User: The target is a NifB/NifX family molybdenum-iron cluster-binding protein from Candidatus Hadarchaeum sp., possibly a single domain of it.

Target sequence: MAKVKIAIATDGRKGLGDEVAEHFAKAETFTIVTIEGKKAHVEIMENPAAKLLKGRGPTVVRLLRDNGVNTVVAGGFGSGSLALLRQGGFCVARVQPKVKVSEVIRSELYKNTF

Starting nanobody, numbered sequentially: QVQLVESGGGLVQAGDSLRLSCAASGRTSGVSEYAWFRQAPGKEREFVAAISRFLGRTYYADSVRGRFTISKDNAKNTVNLRMNSLKSEDTAIYYCAAAFVPTFGRVSSPEEYDYWGQGTQVTVSS

Folding the sequences together gives this model.
Amino acid sequence: MAKVKIAIATDGRKGLGDEVAEHFAKAETFTIVTIEGKKAHVEIMENPAAKLLKGRGPTVVRLLRDNGVNTVVAGGFGSGSLALLRQGGFCVARVQPKVKVSEVIRSELYKNTF
Amino acid sequence: QVQLVESGGGLVQAGDSLRLSCAASGRTSGVSEYAWFRQAPGKEREFVAAISRFLGRTYYADSVRGRFTISKDNAKNTVNLRMNSLKSEDTAIYYCAAAFVPTFGRVSSPEEYDYWGQGTQVTVSS
Repeated sequence: MAKVKIAIATDGRKGLGDEVAEHFAKAETFTIVTIEGKKAHVEIMENPAAKLLKGRGPTVVRLLRDNGVNTVVAGGFGSGSLALLRQGGFCVARVQPKVKVSEVIRSELYKNTF
Repeated sequence: QVQLVESGGGLVQAGDSLRLSCAASGRTSGVSEYAWFRQAPGKEREFVAAISRFLGRTYYADSVRGRFTISKDNAKNTVNLRMNSLKSEDTAIYYCAAAFVPTFGRVSSPEEYDYWGQGTQVTVSS
């Protein structure tokens, strides 16, 4: 199976217990879930772009690409960020805000990896 | 821009199997989800099945679960719908659809899909 690296926008450091952030580029952190075969790994990545007054989208997309992310999840996306994500071939999905990371990842794979 | 072309429709007998294919071309690298919808005369377009790049998840309408299988052939860039145990109520025009930014929990809503094919007719006689 190909390696899947998912960045989920979050505003905390609770891992699977965090809620999904409402805005992709303004999120304080990204909860990174890496799935390879039957194994999954969760880590927290700080979002240095959250403090920027402008250029958040390009900065975040570059950061995630450089870290091997191919899939992104957030409550919402700015149009500039979406354009860059589409150009980069990212899989992109939205969820309702306040939904937990664990609920987004909930699948047979998630149940089997921890 | 994404272009979607369905094929494989036709006239079959109840109980038969049929395989629909959807050829995707253009800027498909950004597509996050593909789906099949269908529309019978006088009815609203209804969800049949979807396949997502998100963990390879598949979704099925209750009326087709266990009978239909959606899959994606990445080498041919086609989205396929294998339909087994066909019934007269499966008669419809079947449409392929693609979404760039689908919302979890809304996979069955036509509004979530950005591109649509022209459709292929499936007719199941008794």

Advisor: All structures and binding effects here are inferred by computation, not observed.

User: Does putting leucine in place of the binder's Arg53, asparagine in place of Thr103 and tyrosine in place of Phe104 disrupt association?

Advisor: Yes, predicted association is severely disrupted. In the starting design, Arg53 in CDR2 hydrogen-bonds to the target's Gly89 backbone. In CDR3, Thr103 lies against target Arg94, and Phe104 covers target Ala93, Val95 and Val104. Leucine's side chain cannot hydrogen-bond, but the variant has no reliable placement, so the cause is uncertain.

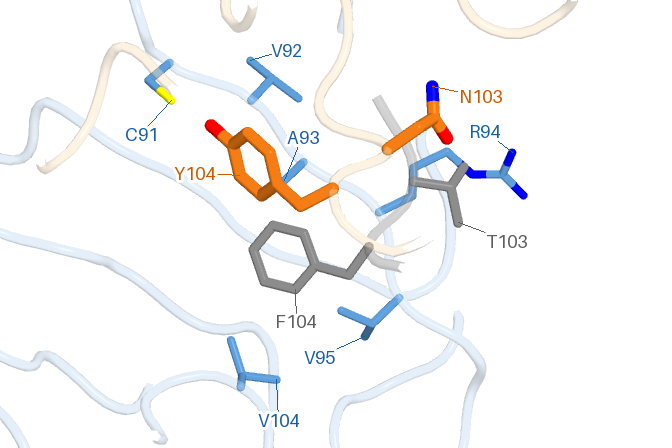
Tyr104 and Asn103 (orange) overlaid on the earlier pose, with old side chains in gray and target residues, including Arg94 and Val95, in blue. Dashes in these pictures mark polar contacts in a single prediction; the text goes by what most predictions agree on, which may be fewer bonds.

User: Is phenylalanine in place of Ser32, with isoleucine in place of Arg53 and asparagine in place of Pro102, predicted to strengthen or weaken binding?

Advisor: To weaken it greatly, leaving no dependable bound structure. Ser32 in CDR1 hydrogen-bonds to the target's Val92 backbone, while Pro102 pairs backbone to backbone with target Arg94. A bulky ring lacking serine's hydroxyl may suit that strand poorly.

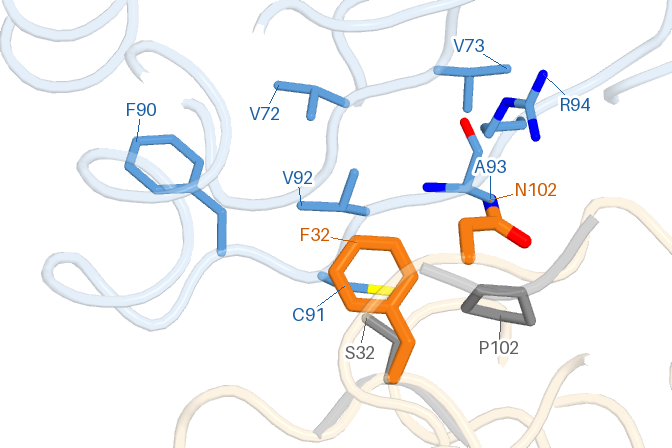
Phe32 and Asn102 overlaid on the earlier pose, near target Val92 and Arg94.

User: In the model, does threonine in place of Ser32, with leucine in place of Phe54 and isoleucine in place of Thr103, tighten or loosen the complex?

Advisor: It loosens the modelled complex sharply, and the binder's position becomes uncertain. Phe54 in CDR2 sits against the target's Ile6, Thr71, Val73 and Val104, a largely hydrophobic patch that leucine might fill less well.

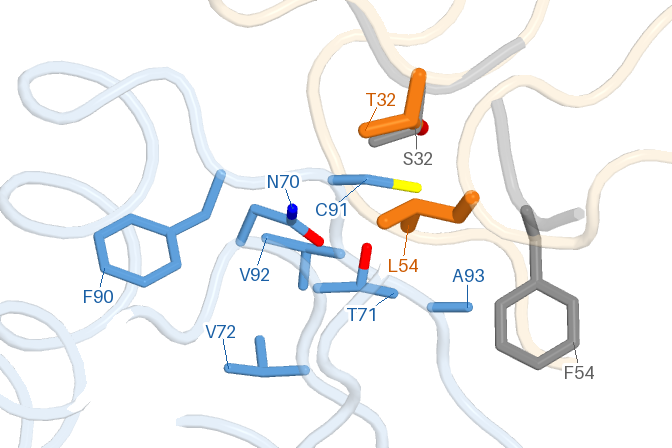
Leu54 and Thr32 overlaid on the earlier pose, near target Thr71 and Val92.

User: Could threonine in place of Arg53 and aspartate in place of Phe100 give a tighter hold?

Advisor: No, a far looser hold is predicted, with no trustworthy pose. Phe100 rests against the target's helical Arg86. Aspartate could in principle pair with that charge, but threonine is probably too short to reach target Gly89 as Arg53 does.

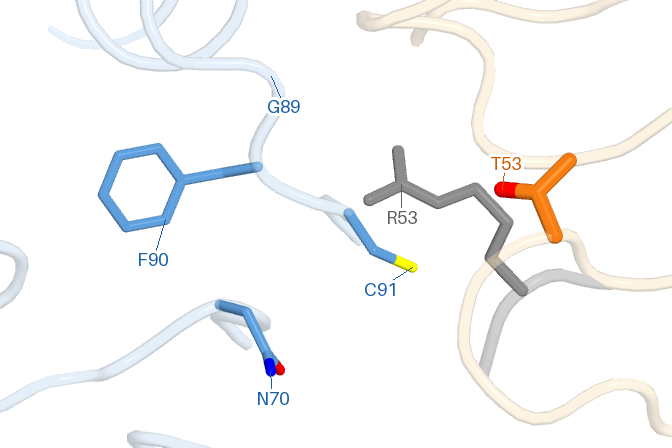
Thr53 overlaid on the earlier pose, near target Gly89 and Cys91.

User: Is binding diminished with tyrosine in place of Phe54, phenylalanine in place of Leu55 and asparagine in place of Phe100?

Advisor: Yes, predicted binding is greatly diminished. Leu55 touches the target's Ile6 and Ile35, adjoining the Phe54 patch. Enlarging both binder residues might crowd it, though no credible complex emerges to show this.

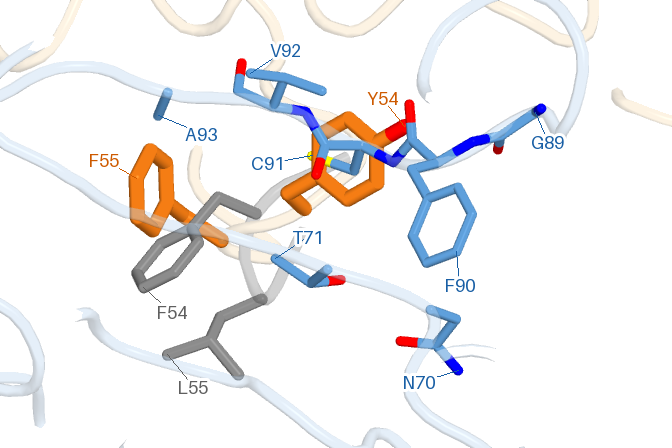
Phe55 and Tyr54 overlaid on the earlier pose, near target Thr71 and Cys91.

User: Does valine in place of Phe104, with leucine in place of Tyr115, disrupt association?

Advisor: No, predicted association is promoted, and this candidate becomes the working design. Valine keeps the backbone bond to target Arg94 and the contact with Val95, but gives up target Ala93 and Val104. Leucine loses Tyr115's faint touch on target Arg86. Elsewhere, the binder's Arg57 gains a salt bridge to target Glu108, which may offset those losses.

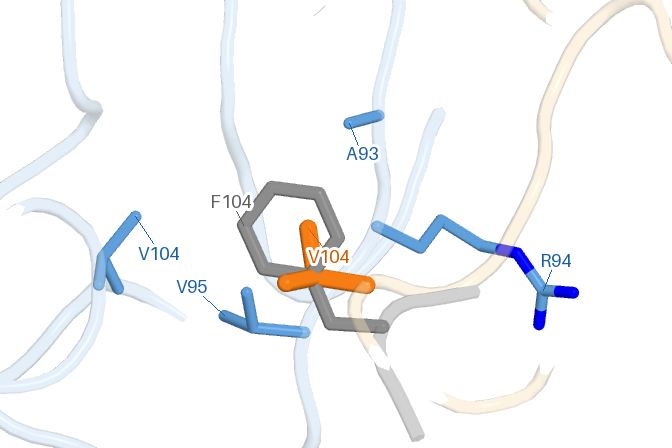
Valine replacing Phe104, near target Ala93, Arg94 and Val95.

User: Is asparagine in place of Phe100, with phenylalanine in place of the binder's Val104, predicted to strengthen or weaken binding?

Advisor: To weaken it greatly, with no settled pose. The candidate removes the ring resting against target Arg86 and restores the original one beside target Val95. Because Phe104 is accommodated in the starting design, suspicion falls on Asn100 or on the combination with Leu115.

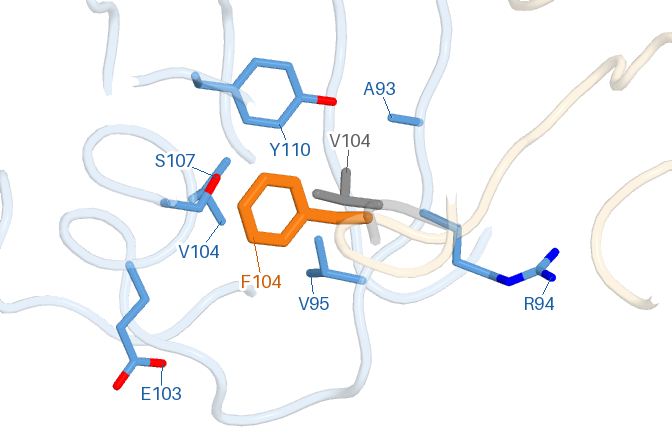
Phenylalanine replacing binder Val104, near target Ala93, Arg94 and Val95.

User: Does tyrosine in place of Arg53, with histidine in place of Phe54 and glutamine in place of Pro102, tighten or loosen the modelled complex?

Advisor: It loosens it substantially, and the binder sits differently. Tyr53 loses the bond to target Gly89 and only grazes Cys91. His54 leaves the hydrophobic patch for target Asn70 and Cys91, and the binder's Arg57 loses its salt bridge. Gln102 adds a backbone bond to target Val92 and contact with Ala93, apparently too little to compensate.

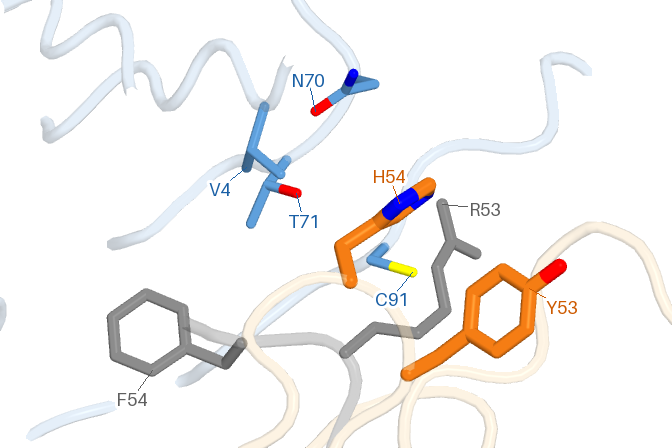
His54 and Tyr53 near target Asn70 and Cys91, with the old binder overlaid on the new pose.

User: Could leucine in place of Arg53, threonine in place of Leu55 and lysine in place of Val101 give a tighter hold?

Advisor: No, the predicted hold is much looser, without a convincing pose. Val101 nestles among the target's Phe77, Leu82, Val92 and Arg94, where a positive charge is plausibly unwelcome. Arg53's hydrogen bond and Leu55's cover of target Ile6 are also at stake.

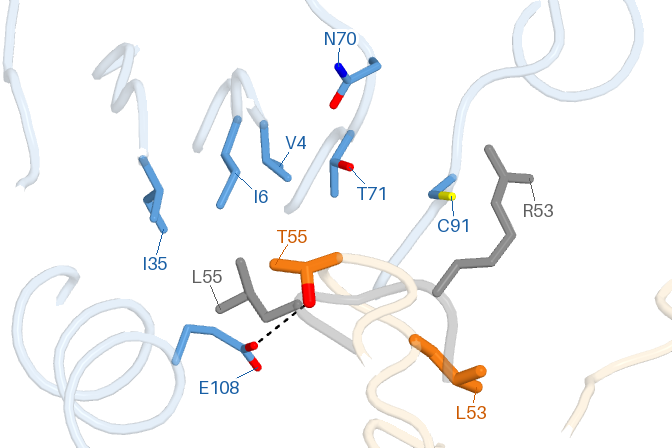
Thr55 and Leu53 near target Ile6, Ile35 and Cys91.

User: Is binding diminished with asparagine in place of Phe100, phenylalanine in place of Pro102 and tyrosine in place of Leu115?

Advisor: No, predicted binding is enhanced, making this the working design. Asn100 and Tyr115 both hydrogen-bond to target Arg86. Phe102 keeps the backbone bond to target Arg94, adds one to Val92 and lies against Ala93. Unlike proline, it has a backbone NH to donate, which probably helps strand pairing. The binder's Phe54 also gains target Ala93, while Val101 loses target Phe77. Asn100 appears in poorer candidates too, so its value may depend on its partners.

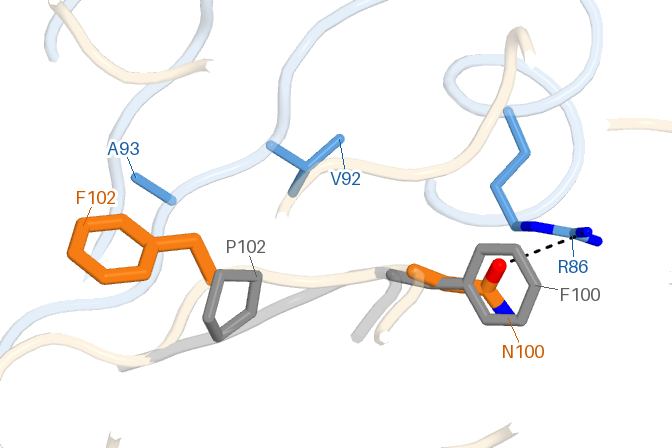
Phe102 and Asn100 near target Arg86, Val92 and Ala93.

User: Does isoleucine in place of Val31, with phenylalanine in place of the binder's Val104 and glutamate in place of Ser109, disrupt association?

Advisor: No, association is predicted to improve, and all these substitutions enter the working design. Phe104 regains target Ala93 and Val104 while keeping Val95 and the Arg94 backbone bond. Positions 31 and 109 make no lasting target contact before or after. Fuller hydrophobic cover is a plausible explanation, but the ring's effect is not isolated, and it fares differently in earlier combinations.

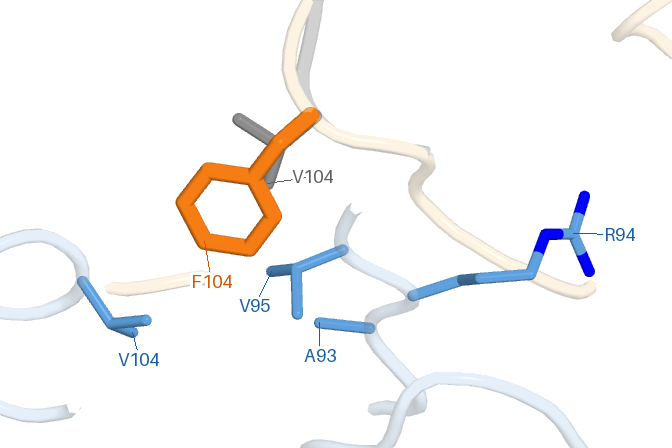
Phenylalanine replacing binder Val104, near target Ala93, Val95 and Val104.

User: Is tyrosine in place of Phe54, with leucine in place of Phe102 and isoleucine in place of Thr103, predicted to strengthen or weaken binding?

Advisor: To weaken it drastically, leaving the pose unresolved. Thr103 now hydrogen-bonds to target Arg94, which isoleucine's side chain cannot do. Tyrosine brings a hydroxyl to the hydrophobic patch, and leucine removes the ring beside target Ala93. Any of these could contribute.

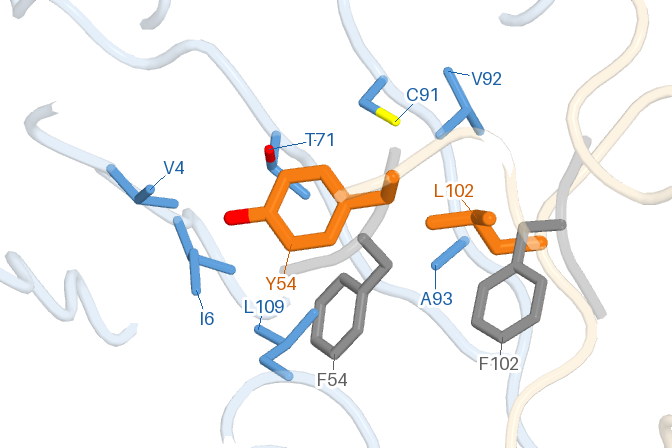
Tyr54 and Leu102 near target Ile6, Thr71 and Ala93.

User: In the model, does glutamate in place of Phe54, with isoleucine in place of Phe104, tighten or loosen the complex?

Advisor: It loosens the modelled complex markedly and repositions the binder. Glu54, like histidine earlier, ends up against target Asn70 and Cys91, suggesting that the patch disfavors polar groups. Ile104 keeps target Ala93, Val95 and the Arg94 backbone bond. However, it and Arg57 both lose target Val104, and Arg53 loses target Cys91.

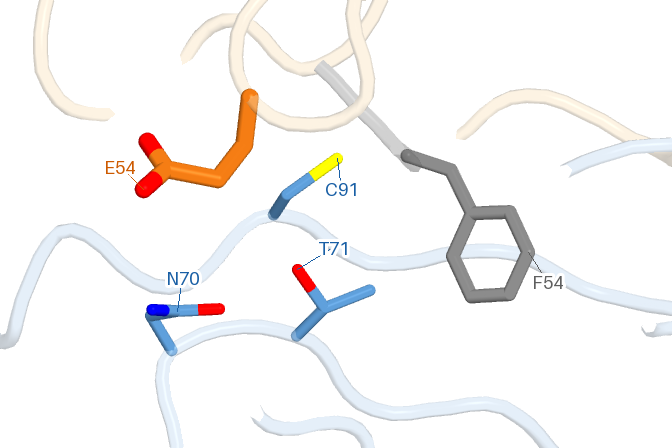
Glu54 near target Asn70, Thr71 and Cys91, with the old binder overlaid on the new pose.

User: Could leucine in place of Phe54, valine in place of Leu55 and methionine in place of Phe102 give a tighter hold?

Advisor: No, a far looser hold is expected, and no reliable arrangement is found. Phe54 and Phe102 both touch target Ala93, while Leu55 now meets target Ile6 and Glu108. The replacements are all hydrophobic but smaller, so greasiness alone seems insufficient.

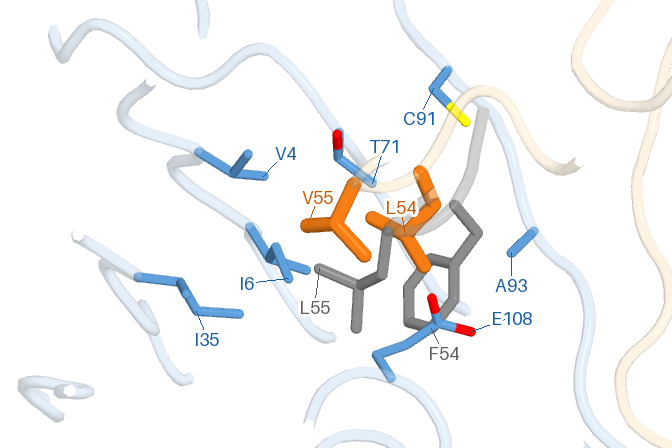
Leu54 and Val55 near target Ile6, Thr71 and Glu108.

User: Is binding diminished with glutamate in place of Val101, aspartate in place of Thr103 and methionine in place of Phe104?

Advisor: Yes, heavily in the prediction, which cannot place the binder with confidence. Acids might seem to suit target Arg94, but Val101 makes nonpolar contact with it and with target Val92. Burying charge there could be costly, as could losing Phe104's rigid ring.

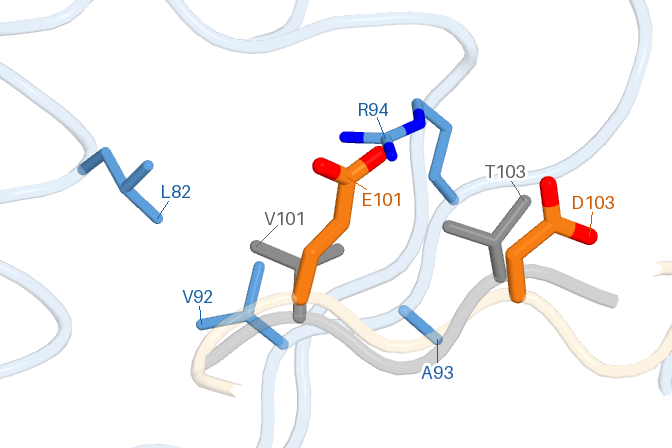
Glu101 and Asp103 overlaid on the earlier pose, near target Val92 and Arg94.

User: Does glutamine in place of Ser29, with phenylalanine in place of Arg53 and tyrosine in place of Thr103, disrupt association?

Advisor: Yes, predicted association is badly disrupted, with no clear docking position. Ser29 only brushes the target's Arg86, Gly89 and Phe90. The likelier costs are the hydrogen bonds from Arg53 to target Gly89 and from Thr103 to target Arg94.

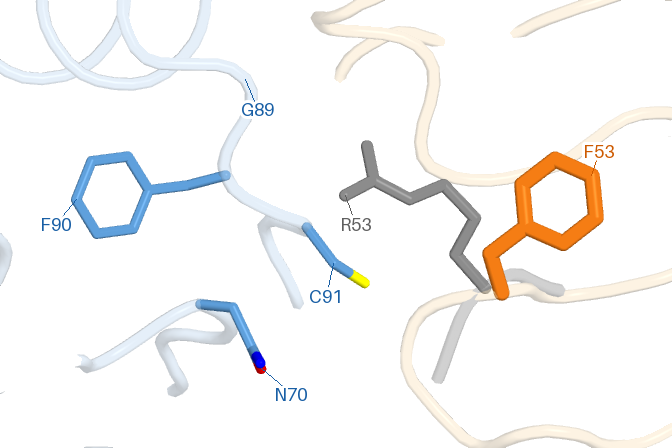
Phe53 overlaid on the earlier pose, near target Gly89 and Cys91.

User: Is methionine in place of Phe54, with phenylalanine in place of Thr103 and isoleucine in place of Phe104, predicted to strengthen or weaken binding?

Advisor: To weaken it, though less drastically than the preceding candidate. Met54 keeps target Thr71 and Val73 but loses Ile6, Ala93 and Val104. Phe103 leans on target Arg94 without threonine's hydrogen bond, and Ile104 falls short of target Val104. New contacts from Ser32 to target Cys91 and from Phe102 to target Val92 apparently cannot compensate.

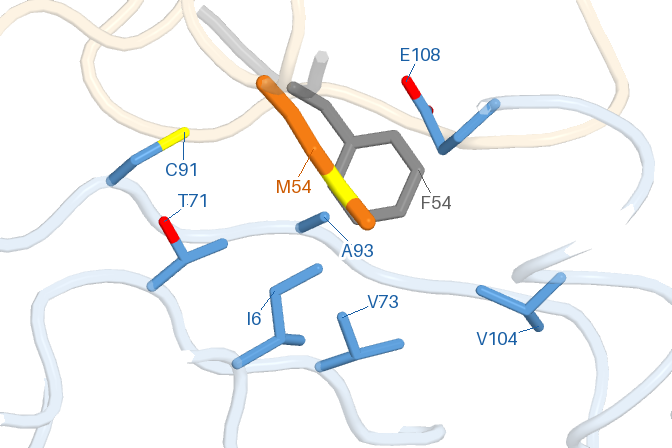
Met54 near target Ile6, Thr71 and Val73.

User: Does glycine in place of Arg53, with lysine in place of Arg57 and phenylalanine in place of Val101, tighten or loosen the modelled complex?

Advisor: It loosens it greatly, leaving no dependable pose. Glycine removes the side chain reaching target Gly89 and Cys91. Lysine keeps Arg57's charge but may not reproduce its bond to the target's Val104 backbone, and phenylalanine may overfill the space beside target Val92.

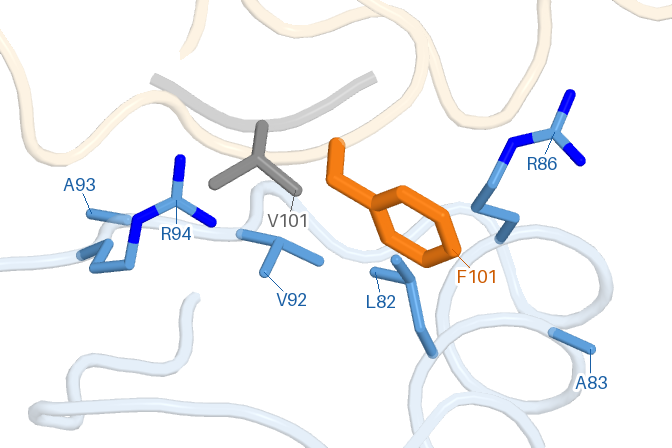
Phe101 overlaid on the earlier pose, near target Leu82, Val92 and Arg94.

User: Could lysine in place of Arg27, aspartate in place of Ser29 and valine in place of Phe54 give a tighter hold?

Advisor: No, the predicted hold is much looser and the pose uncertain. Arg27 and Ser29 only skim the target around Arg86, so the stronger suspect is valine, probably too small to span Phe54's patch.

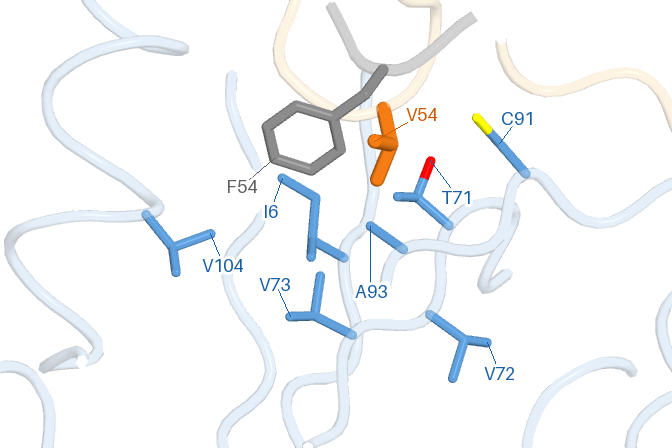
Val54 near target Ile6, Thr71 and Val73.

User: Which design comes out best overall?

Advisor: The working design with Ile31, Asn100, Phe102 and Glu109, and with the original Phe104 and Tyr115 restored. It is predicted to bind far better than the start, through a confidently modelled interface.

Final sequence: QVQLVESGGGLVQAGDSLRLSCAASGRTSGISEYAWFRQAPGKEREFVAAISRFLGRTYYADSVRGRFTISKDNAKNTVNLRMNSLKSEDTAIYYCAAANVFTFGRVSEPEEYDYWGQGTQVTVSS

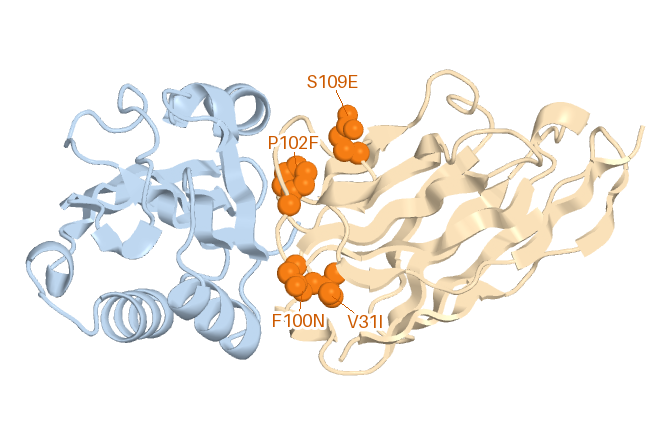
The final complex, with the target pale blue, the binder pale orange and side chains that differ from the start as orange spheres.

User: What does this target want from a binder?

Advisor: The predictions favor backbone pairing with the target strand at Val92 and Arg94, supplied by binder positions 102 and 104. They favor phenylalanine at both, and at 54, covering the hydrophobic surface around target Ile6, Val73, Ala93, Val95 and Val104. Valine at 104 is workable in some combinations. Leu55 and a compact, nonpolar Val101 complete the packing.

Around this core, they favor hydrogen bonds from the binder's Ser32, Arg53 and Arg57 to the target backbone. Asn100 suits target Arg86 in the final setting, while Thr103 and a salt bridge from the binder's Glu112 engage target Arg94.

They disfavor replacing Arg53 or Phe54, putting charge or bulk at 101, and giving up Thr103. Every candidate combines substitutions, so these preferences for individual positions remain inferences.